Engineer: Which surface of the target does this antibody cover?

Analyst: A patch of strands and adjoining loops on a DUF551 domain-containing protein from Escherichia, with a mix of aromatic, aliphatic and acidic side chains. All structures and binding effects discussed here are inferred by computation, not observed.

Engineer: Here is the target: MINRTKLEHILEYARQQRRFGQHCKIPPGDMVEIVEIAMRKAGNSPVTPDSWISCSERMPAQDDWILIYSKHGEYMAGQVQGEYVELSDGTLSWLGNALYWMPLPEPPQEVNRG

And the starting antibody Fv: VH: QVQLQESGPGLVKPSETLSLTCTVSGFSDGPAFLHWVRQAPGKGLEWLGVIDTGGSAYYNTPFTSRLTISVDTSKNQFSLKLSSVTAADTAVYYCARLGRGFVFHWGQGTLVTVSS VL: EIVLTQSPDFQSVTPKEKVTITCRASQSVYKNLHWYQQKPDQSPKLLIKHASELLSGIPSRFSGSGSGTDFTLTINSLEAEDAATYYCQQLRSLPTTFGQGTKLEIK

Computed backbone of the complex, before any changes:
């Protein structure tokens, strides 16, 4: 397991070796771990299902279908309409009461249900 | 059978506080949003603010220093207090409930006259 | 805040004619626009929600259209009872706002 302190030491060592034109000797286990960390950052999956988005960081867009977790501890799913989320039964909730949200897929397509 | 009824004194002296109550009945569809709107004689509609049943309120900018909206859920009552009134605050005051499906239900309105 | 400008301010109309009232928003309100009818000494009555959805009990001669910034209320064959003031309202953003109103009178 590689921590920040160890990464800082490796970076400092690598910079010194580069300055003097020398090769770096890094244990193979550390190198694999560093590359795996870098690949996770570079190869971000666009899949959203595993994580909540904080409303303090980014709000959902108009007409988005979302799942919210409210400041009252409630889970609610609905569509963003102005300052509200409209649930499937028409019930309205303040979008401003949401702490976290995640996108929902578009509902499954059914034969012309209006 | 949704019913909203505004009540309060029809005459208020300048510099005093205008105080109104909206009593709501006939709803069973869960949380809703109670809006206050006023209309000066012969003029258009002016939105004052909104409150949900949990007590979260938002006030229109010109009124933020003078307006308080509150709720008493045990009585299904919503209250409006507007301080430091002048003749410019003379209007018919409406409460309007925003409920399921974005449907508004309006009270009958009550005229409040600000006069010495 | 979002400003709604209605046109015209006044219109004198012969019964059975088609009447068109417009509402223009200062920025997009998507379809979050409502239309009201208000008769003298009465509270506003919701006619149309979300630009085009006619409420139950409202005569089919009323219709609404538009999205974004430009909206229209149409009365296809005016009845004498339609003499009233009409308001648009946006619910896209707080503060919610109303147009200045359009008064229809019967000739």
């Amino acid at each position: 397991m590689i921590n920040r302190t160890k990464l800082e030491h490796i970076l400092e060592y690598a910079r010194q070796q580069r300055r003097f034109g020398q090769h770096c000797k890094i244990p193979p286990g550390d190198m694999v771990e560093i590359v795996e960390i870098a690949m996770r950052k570079a190869g971000n999956s666009p899949v959203t299902p595993d994580s909540w988005i904080s409303c303090s960081e980014r709000m959902p867009a108009q007409d988005d279908w979302i799942l919210i977790y409210s400041k009252h501890g409630e889970y609610m799913a609905g569509q963003v309409q102005g300052e509200y989320v409209e649930l499937s039964d028409g019930t309205l909730s303040w979008l401003g009461n949401a702490l976290y949200w995640m996108p929902l897929p578009e509902p499954p397509q059914e034969v012309n249900r209006g | 059978q949704v019913q909203l009824q505004e009540s309060g004194p029809g005459l208020v002296k300048p510099s005093e506080t205008l105080s109104l109550t909206c009593t709501v009945s006939g709803f069973s569809d869960g949380p809703a949003f109670l809006h206050w709107v006023r209309q000066a004689p012969g003029k258009g509609l002016e939105w004052l603010g909104v409150i949900d049943t949990g007590g979260s309120a938002y006030y229109n900018t010109p009124f933020t220093s003078r307006l308080t909206i509150s709720v008493d859920t045990s009585k299904n009552q919503f209250s409006l207090k507007l301080s430091s009134v002048t003749a410019a605050d003379t209007a018919v005051y409406y409460c309007a409930r925003l409920g399921r499906g974005f449907v508004f239900h309006w009270g009958q309105g009550t005229l409040v006259t600000v006069s010495s | 805040e979002i400003v709604l400008t209605q046109s015209p301010d006044f219109q004198s109309v012969t019964p059975k004619e088609k009447v068109t009232i417009t509402c223009r928003a200062s920025q997009s309100v998507y379809k979050n626009l409502h239309w009201y009818q208000q008769k003298p000494d009465q509270s506003p009555k919701l006619l149309i929600k979300h630009a085009s959805e006619l409420l139950s009990g409202i005569p089919s001669r009323f219709s609404g259209s538009g999205s974004g910034t430009d909206f229209t209320l149409t009365i296809n064959s005016l009845e004498a009872e339609d003499a009233a003031t009409y308001y648009c309202q946006q619910l896209r953003s707080l503060p919610t706002t109303f147009g200045q109103g359009t008064k229809l009178e019967i000739k």

Analyst: Numbering runs sequentially along each chain, not by an antibody scheme. Each trial is compared with the reference, the best design so far, and its mutations carry forward only if they improve on it.

Engineer: Does the heavy-chain R100->Y variant bind less well than the reference?

Analyst: Yes, far less well, the prediction says. This CDR-H3 arginine lies against target D89 and G90 and hydrogen-bonds to the D89 backbone. The tyrosine variant has no reliable pose, so it is only an inference that a rigid ring cannot replace the flexible, charged arm.

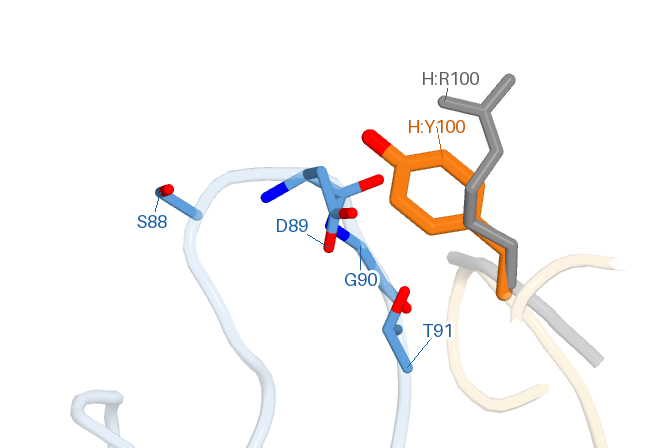
Heavy-chain R100->Y overlaid on the reference pose near target S88 to T91, with the old side chain gray, the new one orange and target residues blue. Dashes in these pictures mark polar contacts in a single prediction; the discussion ignores those that don't recur across predictions.

Engineer: What is the expected outcome of heavy-chain R100->S?

Analyst: Probably greatly diminished binding. Again the complex cannot be placed with confidence. Serine can form hydrogen bonds, but is presumably too short to reach target D89 as arginine does.

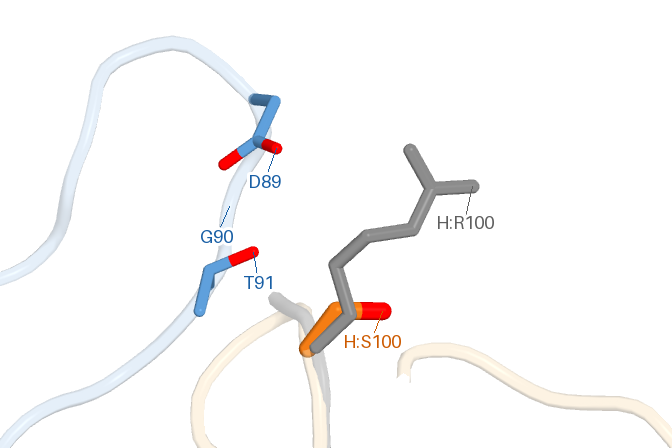
Heavy-chain R100->S overlaid on the reference pose near target D89, G90 and T91.

Engineer: Suppose heavy-chain F33->T is introduced. What happens to binding?

Analyst: It probably weakens sharply. This CDR-H1 ring rests against target Y84, L92, S93 and W94, a largely hydrophobic strand surface. The variant gives no dependable structure, but a small, polar threonine seems unlikely to cover that patch.

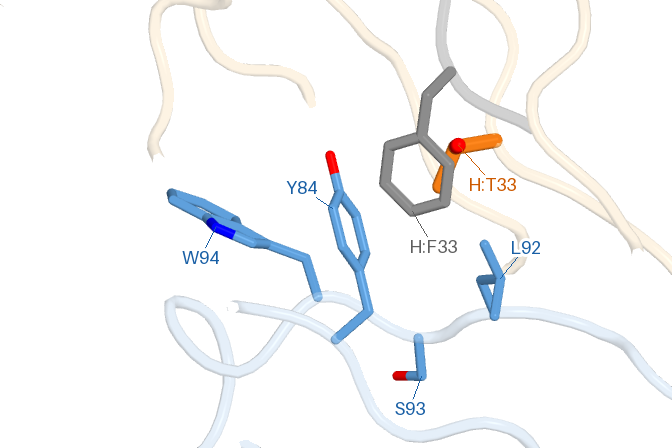
Heavy-chain F33->T with target Y84, L92, S93 and W94.

Engineer: Any binding penalty from heavy-chain G101->R?

Analyst: None; it's a predicted bonus. The CDR-H3 glycine offers a backbone hydrogen bond to the backbone of target G90. Arginine keeps it, adds a salt bridge to target E86 and a hydrogen bond to the S88 backbone, and leans on D89 and G90. Heavy-chain Y58 also comes to rest on target W94. Fuller contact with the acidic loop plausibly explains the gain, and this becomes the reference.

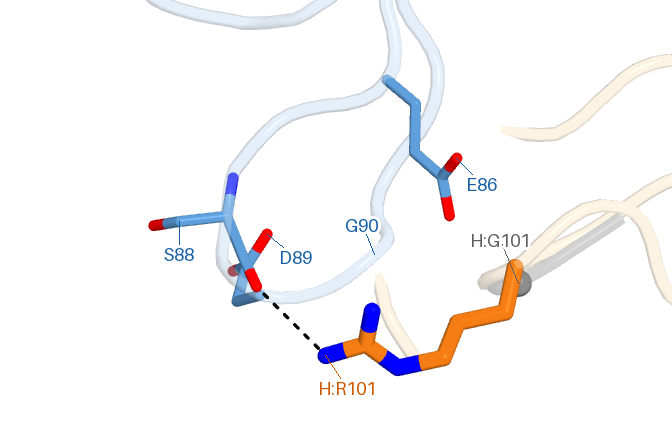
Heavy-chain G101->R with target E86, S88, D89 and G90.

Engineer: Up, down, or flat: binding after light-chain Y30->N + R92->L?

Analyst: Down, as modelled. Both original residues, in CDR-L1 and CDR-L3 respectively, sit against target Q62. Asparagine trades that contact for a hydrogen bond to target D63, while leucine keeps it and gains a backbone hydrogen bond with target E83. The new bonds apparently don't compensate, though neither mutation can be blamed alone.

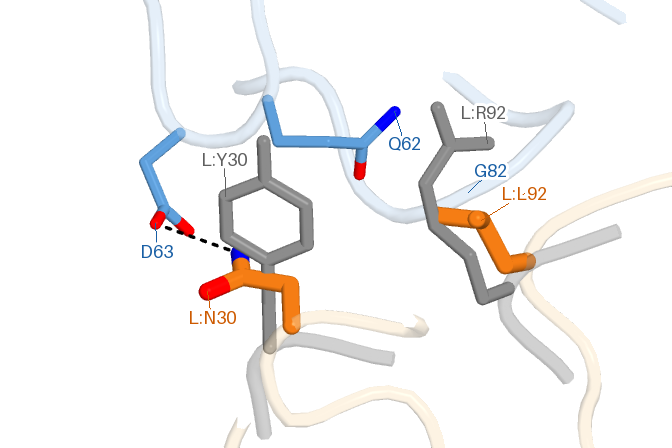
Light-chain Y30->N + R92->L with target Q62, D63 and G82.

Engineer: Is heavy-chain G99->L deleterious to binding?

Analyst: Yes, it is predicted to be severely so. This CDR-H3 glycine only grazes target L92, and with leucine no trustworthy pose emerges. Perhaps there is no room for a side chain, or the loop needs a backbone shape that glycine permits.

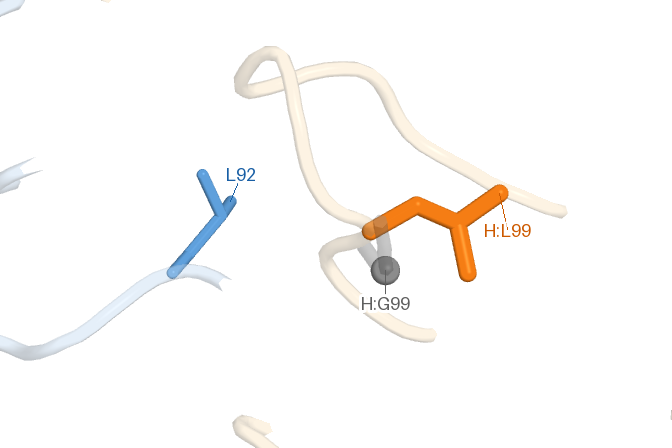
Heavy-chain G99->L overlaid on the reference pose near target L92.

Engineer: Does heavy-chain F33->L bind less well than the reference?

Analyst: Yes, less well, by prediction. Leucine still meets target Y84 and W94 but loses L92 and S93, and heavy-chain D52 stops packing against target W94. Hydrophobicity alone seems insufficient; the side chain probably has to span the patch.

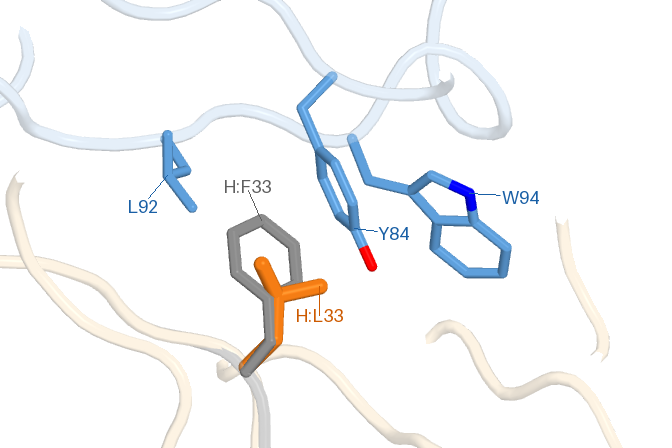
Heavy-chain F33->L near target Y84, L92 and W94, with the old binder overlaid on the new pose.

Engineer: What outcome is expected from heavy-chain D29->E?

Analyst: Probably unchanged binding. The CDR-H1 aspartate just brushes target T91, and glutamate makes no consistent contact. The charge is conserved and little contact is at stake, so the reference stands.

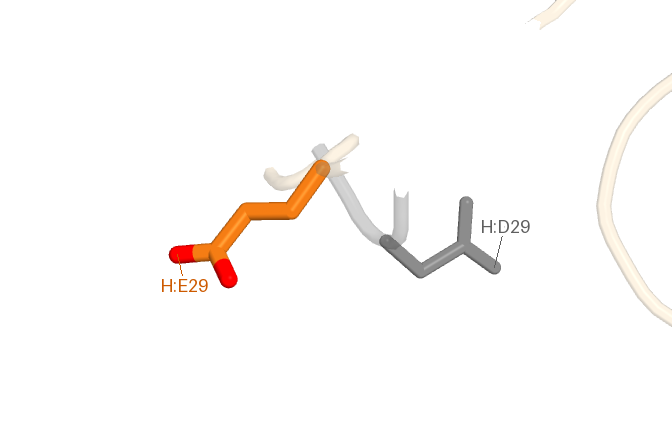
Heavy-chain D29->E, with no target residue near enough to draw.

Engineer: Suppose heavy-chain Y58->K goes in. What happens to binding?

Analyst: It likely improves. At this CDR-H2 position, both tyrosine and lysine lie against target W94. Nearby, heavy-chain D52 switches from packing against that tryptophan to hydrogen-bonding with it. Removing the bulky ring may allow a better arrangement there. The reference now carries heavy-chain K58 and R101.

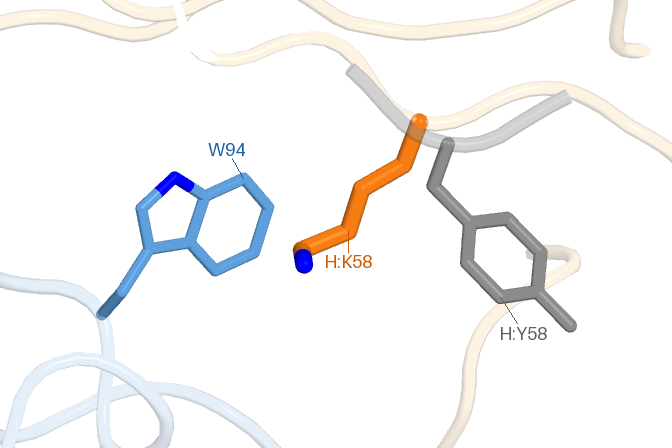
Heavy-chain Y58->K with target W94.

Engineer: Any penalty from heavy-chain F33->V + F102->T?

Analyst: Yes, a large predicted penalty. Heavy-chain F102, in CDR-H3, covers target Q81, Y84, E86 and L92, sharing Y84 and L92 with heavy-chain F33. With both rings replaced by short, branched side chains, the binding pose is uncertain. Lost hydrophobic packing is the likely cause, but the two contributions can't be separated.

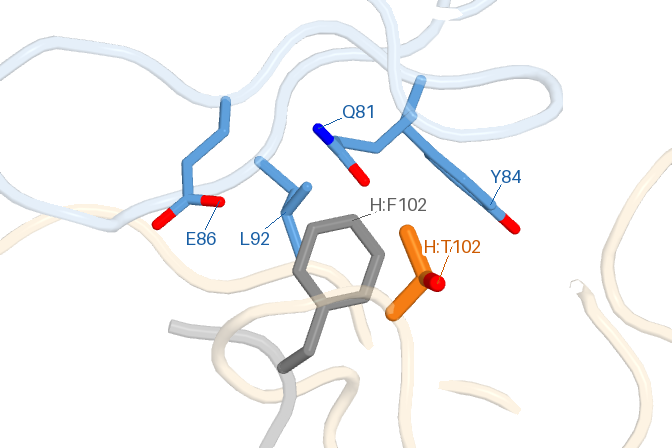
Heavy-chain F102->T with target Q81, Y84, E86 and L92.

Engineer: Up, down, or flat after heavy-chain R100->L?

Analyst: Predicted binding goes down. In the current reference, the arginine forms both a salt bridge with target D89 and a hydrogen bond to its backbone. Leucine preserves the packing against target G90 and T91 but can make neither polar interaction, which probably accounts for the drop.

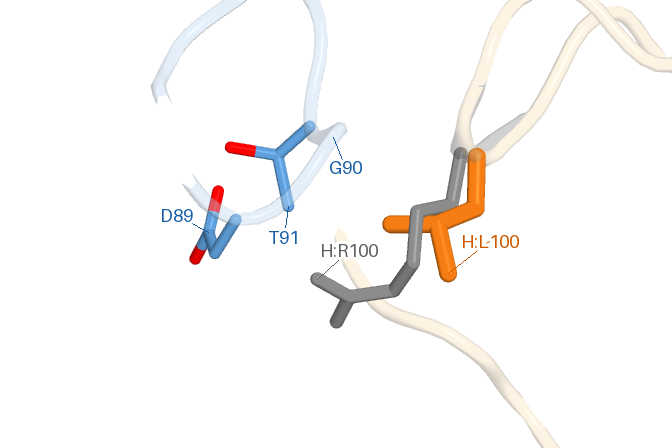
Heavy-chain R100->L with target D89, G90 and T91.

Engineer: Is heavy-chain R100->N deleterious?

Analyst: Yes, deleterious to computed binding. Asparagine also stays against target G90 and T91 while losing the bonds to D89. Taken with tyrosine, serine and leucine, this suggests that neither bulk nor polarity replaces arginine's combination of reach and positive charge.

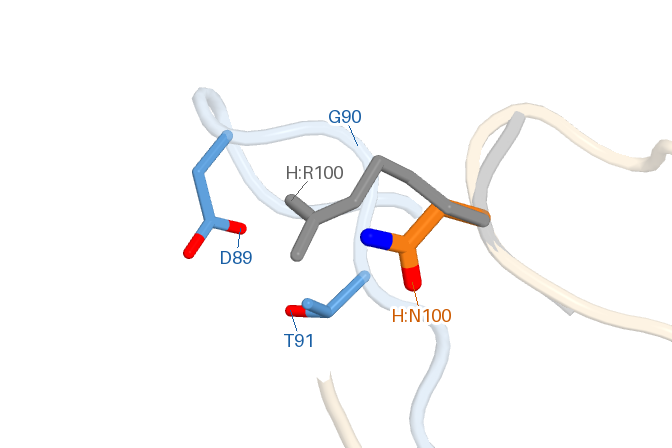
Heavy-chain R100->N with target D89, G90 and T91.

Engineer: Does the variant with heavy-chain S56->D + light-chain N32->L bind less well than the reference?

Analyst: No, it is predicted to bind better. In CDR-H2, the serine skims target W94, whereas aspartate skims target K71 and N97. In CDR-L1, asparagine's faint contacts with target Q62, Q81 and G82 give way to leucine packed against Q81.

The neighbors shift too. Light-chain R92 leaves target Q62 and forms a backbone hydrogen bond with target E83, light-chain S93 settles against that same glutamate, and light-chain L91 loses its packing with target Y84. The light chain may be better seated, but neither mutation is isolated. Both join the reference.

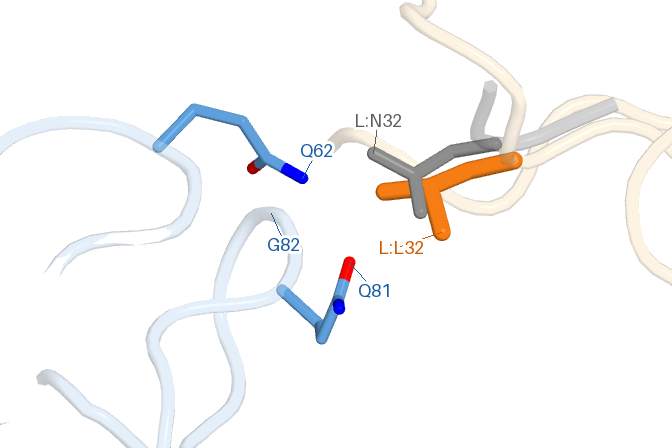
Light-chain N32->L with target Q62, Q81 and G82.

Engineer: What is the expected outcome of light-chain S93->K?

Analyst: Probably unchanged binding. The CDR-L3 serine rests on target E83, while lysine hardly reaches it. Opposite charges are close by, yet no salt bridge appears, and serine stays.

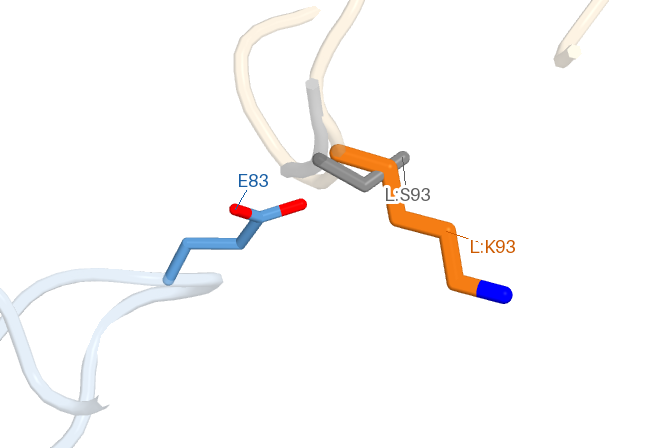
Light-chain S93->K with target E83.

Engineer: Suppose heavy-chain F33->M is introduced. What happens to binding?

Analyst: Probably little change at all. Methionine reaches target Y84, L92, S93 and W94, just as phenylalanine does. Set beside leucine's partial coverage, this suggests that spanning the patch matters more than being aromatic. The reference keeps phenylalanine.

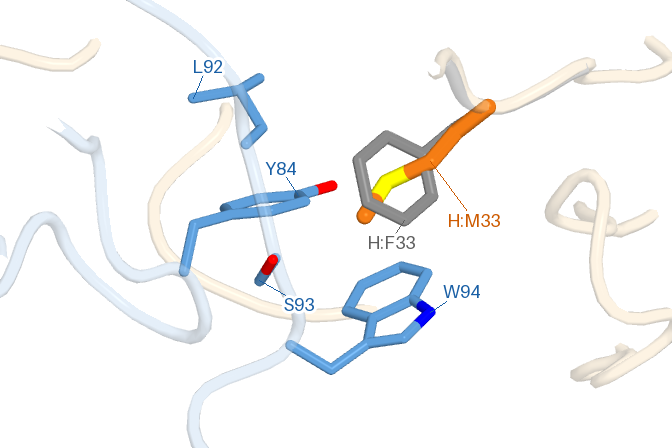
Heavy-chain F33->M near target Y84, L92, S93 and W94, with the old binder overlaid on the new pose.

Engineer: Any penalty from heavy-chain D56->H?

Analyst: None predicted, and no bonus either. Glancing contacts with target K71 and N97 become a glancing contact with W94, and heavy-chain R100 loses its packing against target D89. Aspartate stays, though its charge seems dispensable. That hints, without proving it, that light-chain L32 matters more in the earlier pair.

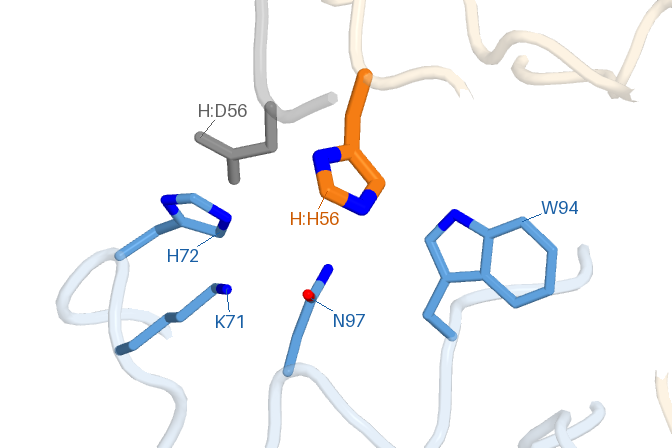
Heavy-chain D56->H with target K71, H72, W94 and N97.

Engineer: Up, down, or flat: binding after heavy-chain R101->Y?

Analyst: Flat, as computed. Tyrosine gives up the salt bridge to target E86 and the bond to the S88 backbone. It keeps the backbone bond and packing with target G90, and it lies against D89 and hydrogen-bonds to that residue's backbone. The salt bridge therefore looks replaceable by other contacts along this loop. Arginine remains.

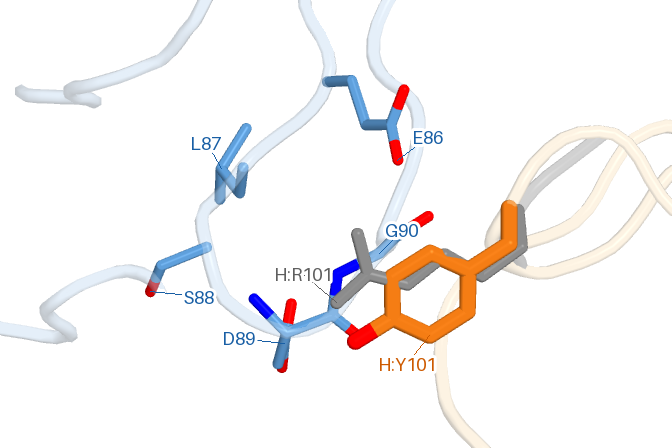
Heavy-chain R101->Y with target E86 to G90.

Engineer: Is heavy-chain K58->S deleterious?

Analyst: No, it is predicted to be neutral. Lysine lies on target W94, and serine has no lasting contact with the target. Since serine does about as well, the earlier gain here probably comes more from removing tyrosine than from adding lysine. The reference is unchanged.

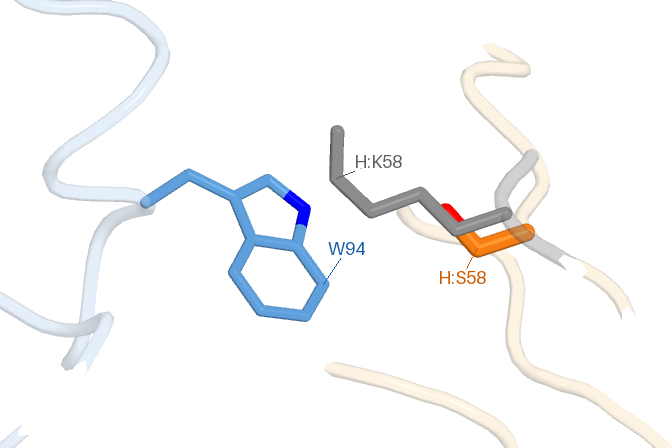
Heavy-chain K58->S with target W94.

Engineer: Which design is best overall?

Analyst: The one carrying heavy-chain S56->D + Y58->K + G101->R and light-chain N32->L. It is predicted to bind far better than the start, with moderate confidence in the modelled interface.

Its sequence is: VH: QVQLQESGPGLVKPSETLSLTCTVSGFSDGPAFLHWVRQAPGKGLEWLGVIDTGGDAKYNTPFTSRLTISVDTSKNQFSLKLSSVTAADTAVYYCARLGRRFVFHWGQGTLVTVSS VL: EIVLTQSPDFQSVTPKEKVTITCRASQSVYKLLHWYQQKPDQSPKLLIKHASELLSGIPSRFSGSGSGTDFTLTINSLEAEDAATYYCQQLRSLPTTFGQGTKLEIK

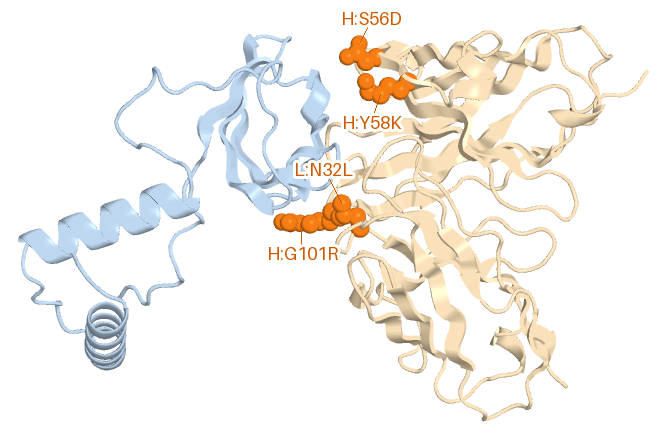
The whole final complex, with the target pale blue, the binder pale orange and side chains that differ from the start as orange spheres.

Engineer: So what does this target want from a binder?

Analyst: The predictions favor broad hydrophobic cover over target Y84, L92 and W94. Phenylalanine or methionine provides it at heavy-chain 33, alongside heavy-chain V50, L98 and F102 and light-chain L94, none of which is varied on its own.

Along target E86 to T91, they favor arginine at heavy-chain 100, a large hydrogen-bonding side chain such as arginine or tyrosine at 101, and glycine at 99. Lysine or serine suits heavy-chain 58. Light-chain L32 against target Q81 is favored in combination with the mutation at heavy-chain 56, while heavy-chain 29 and 56 and light-chain 93 tolerate the alternatives tried.

They argue against side chains that cannot span the patch at heavy-chain 33, uncharged replacements at heavy-chain 100, leucine at heavy-chain 99, tyrosine at heavy-chain 58, and the pair light-chain Y30->N + R92->L.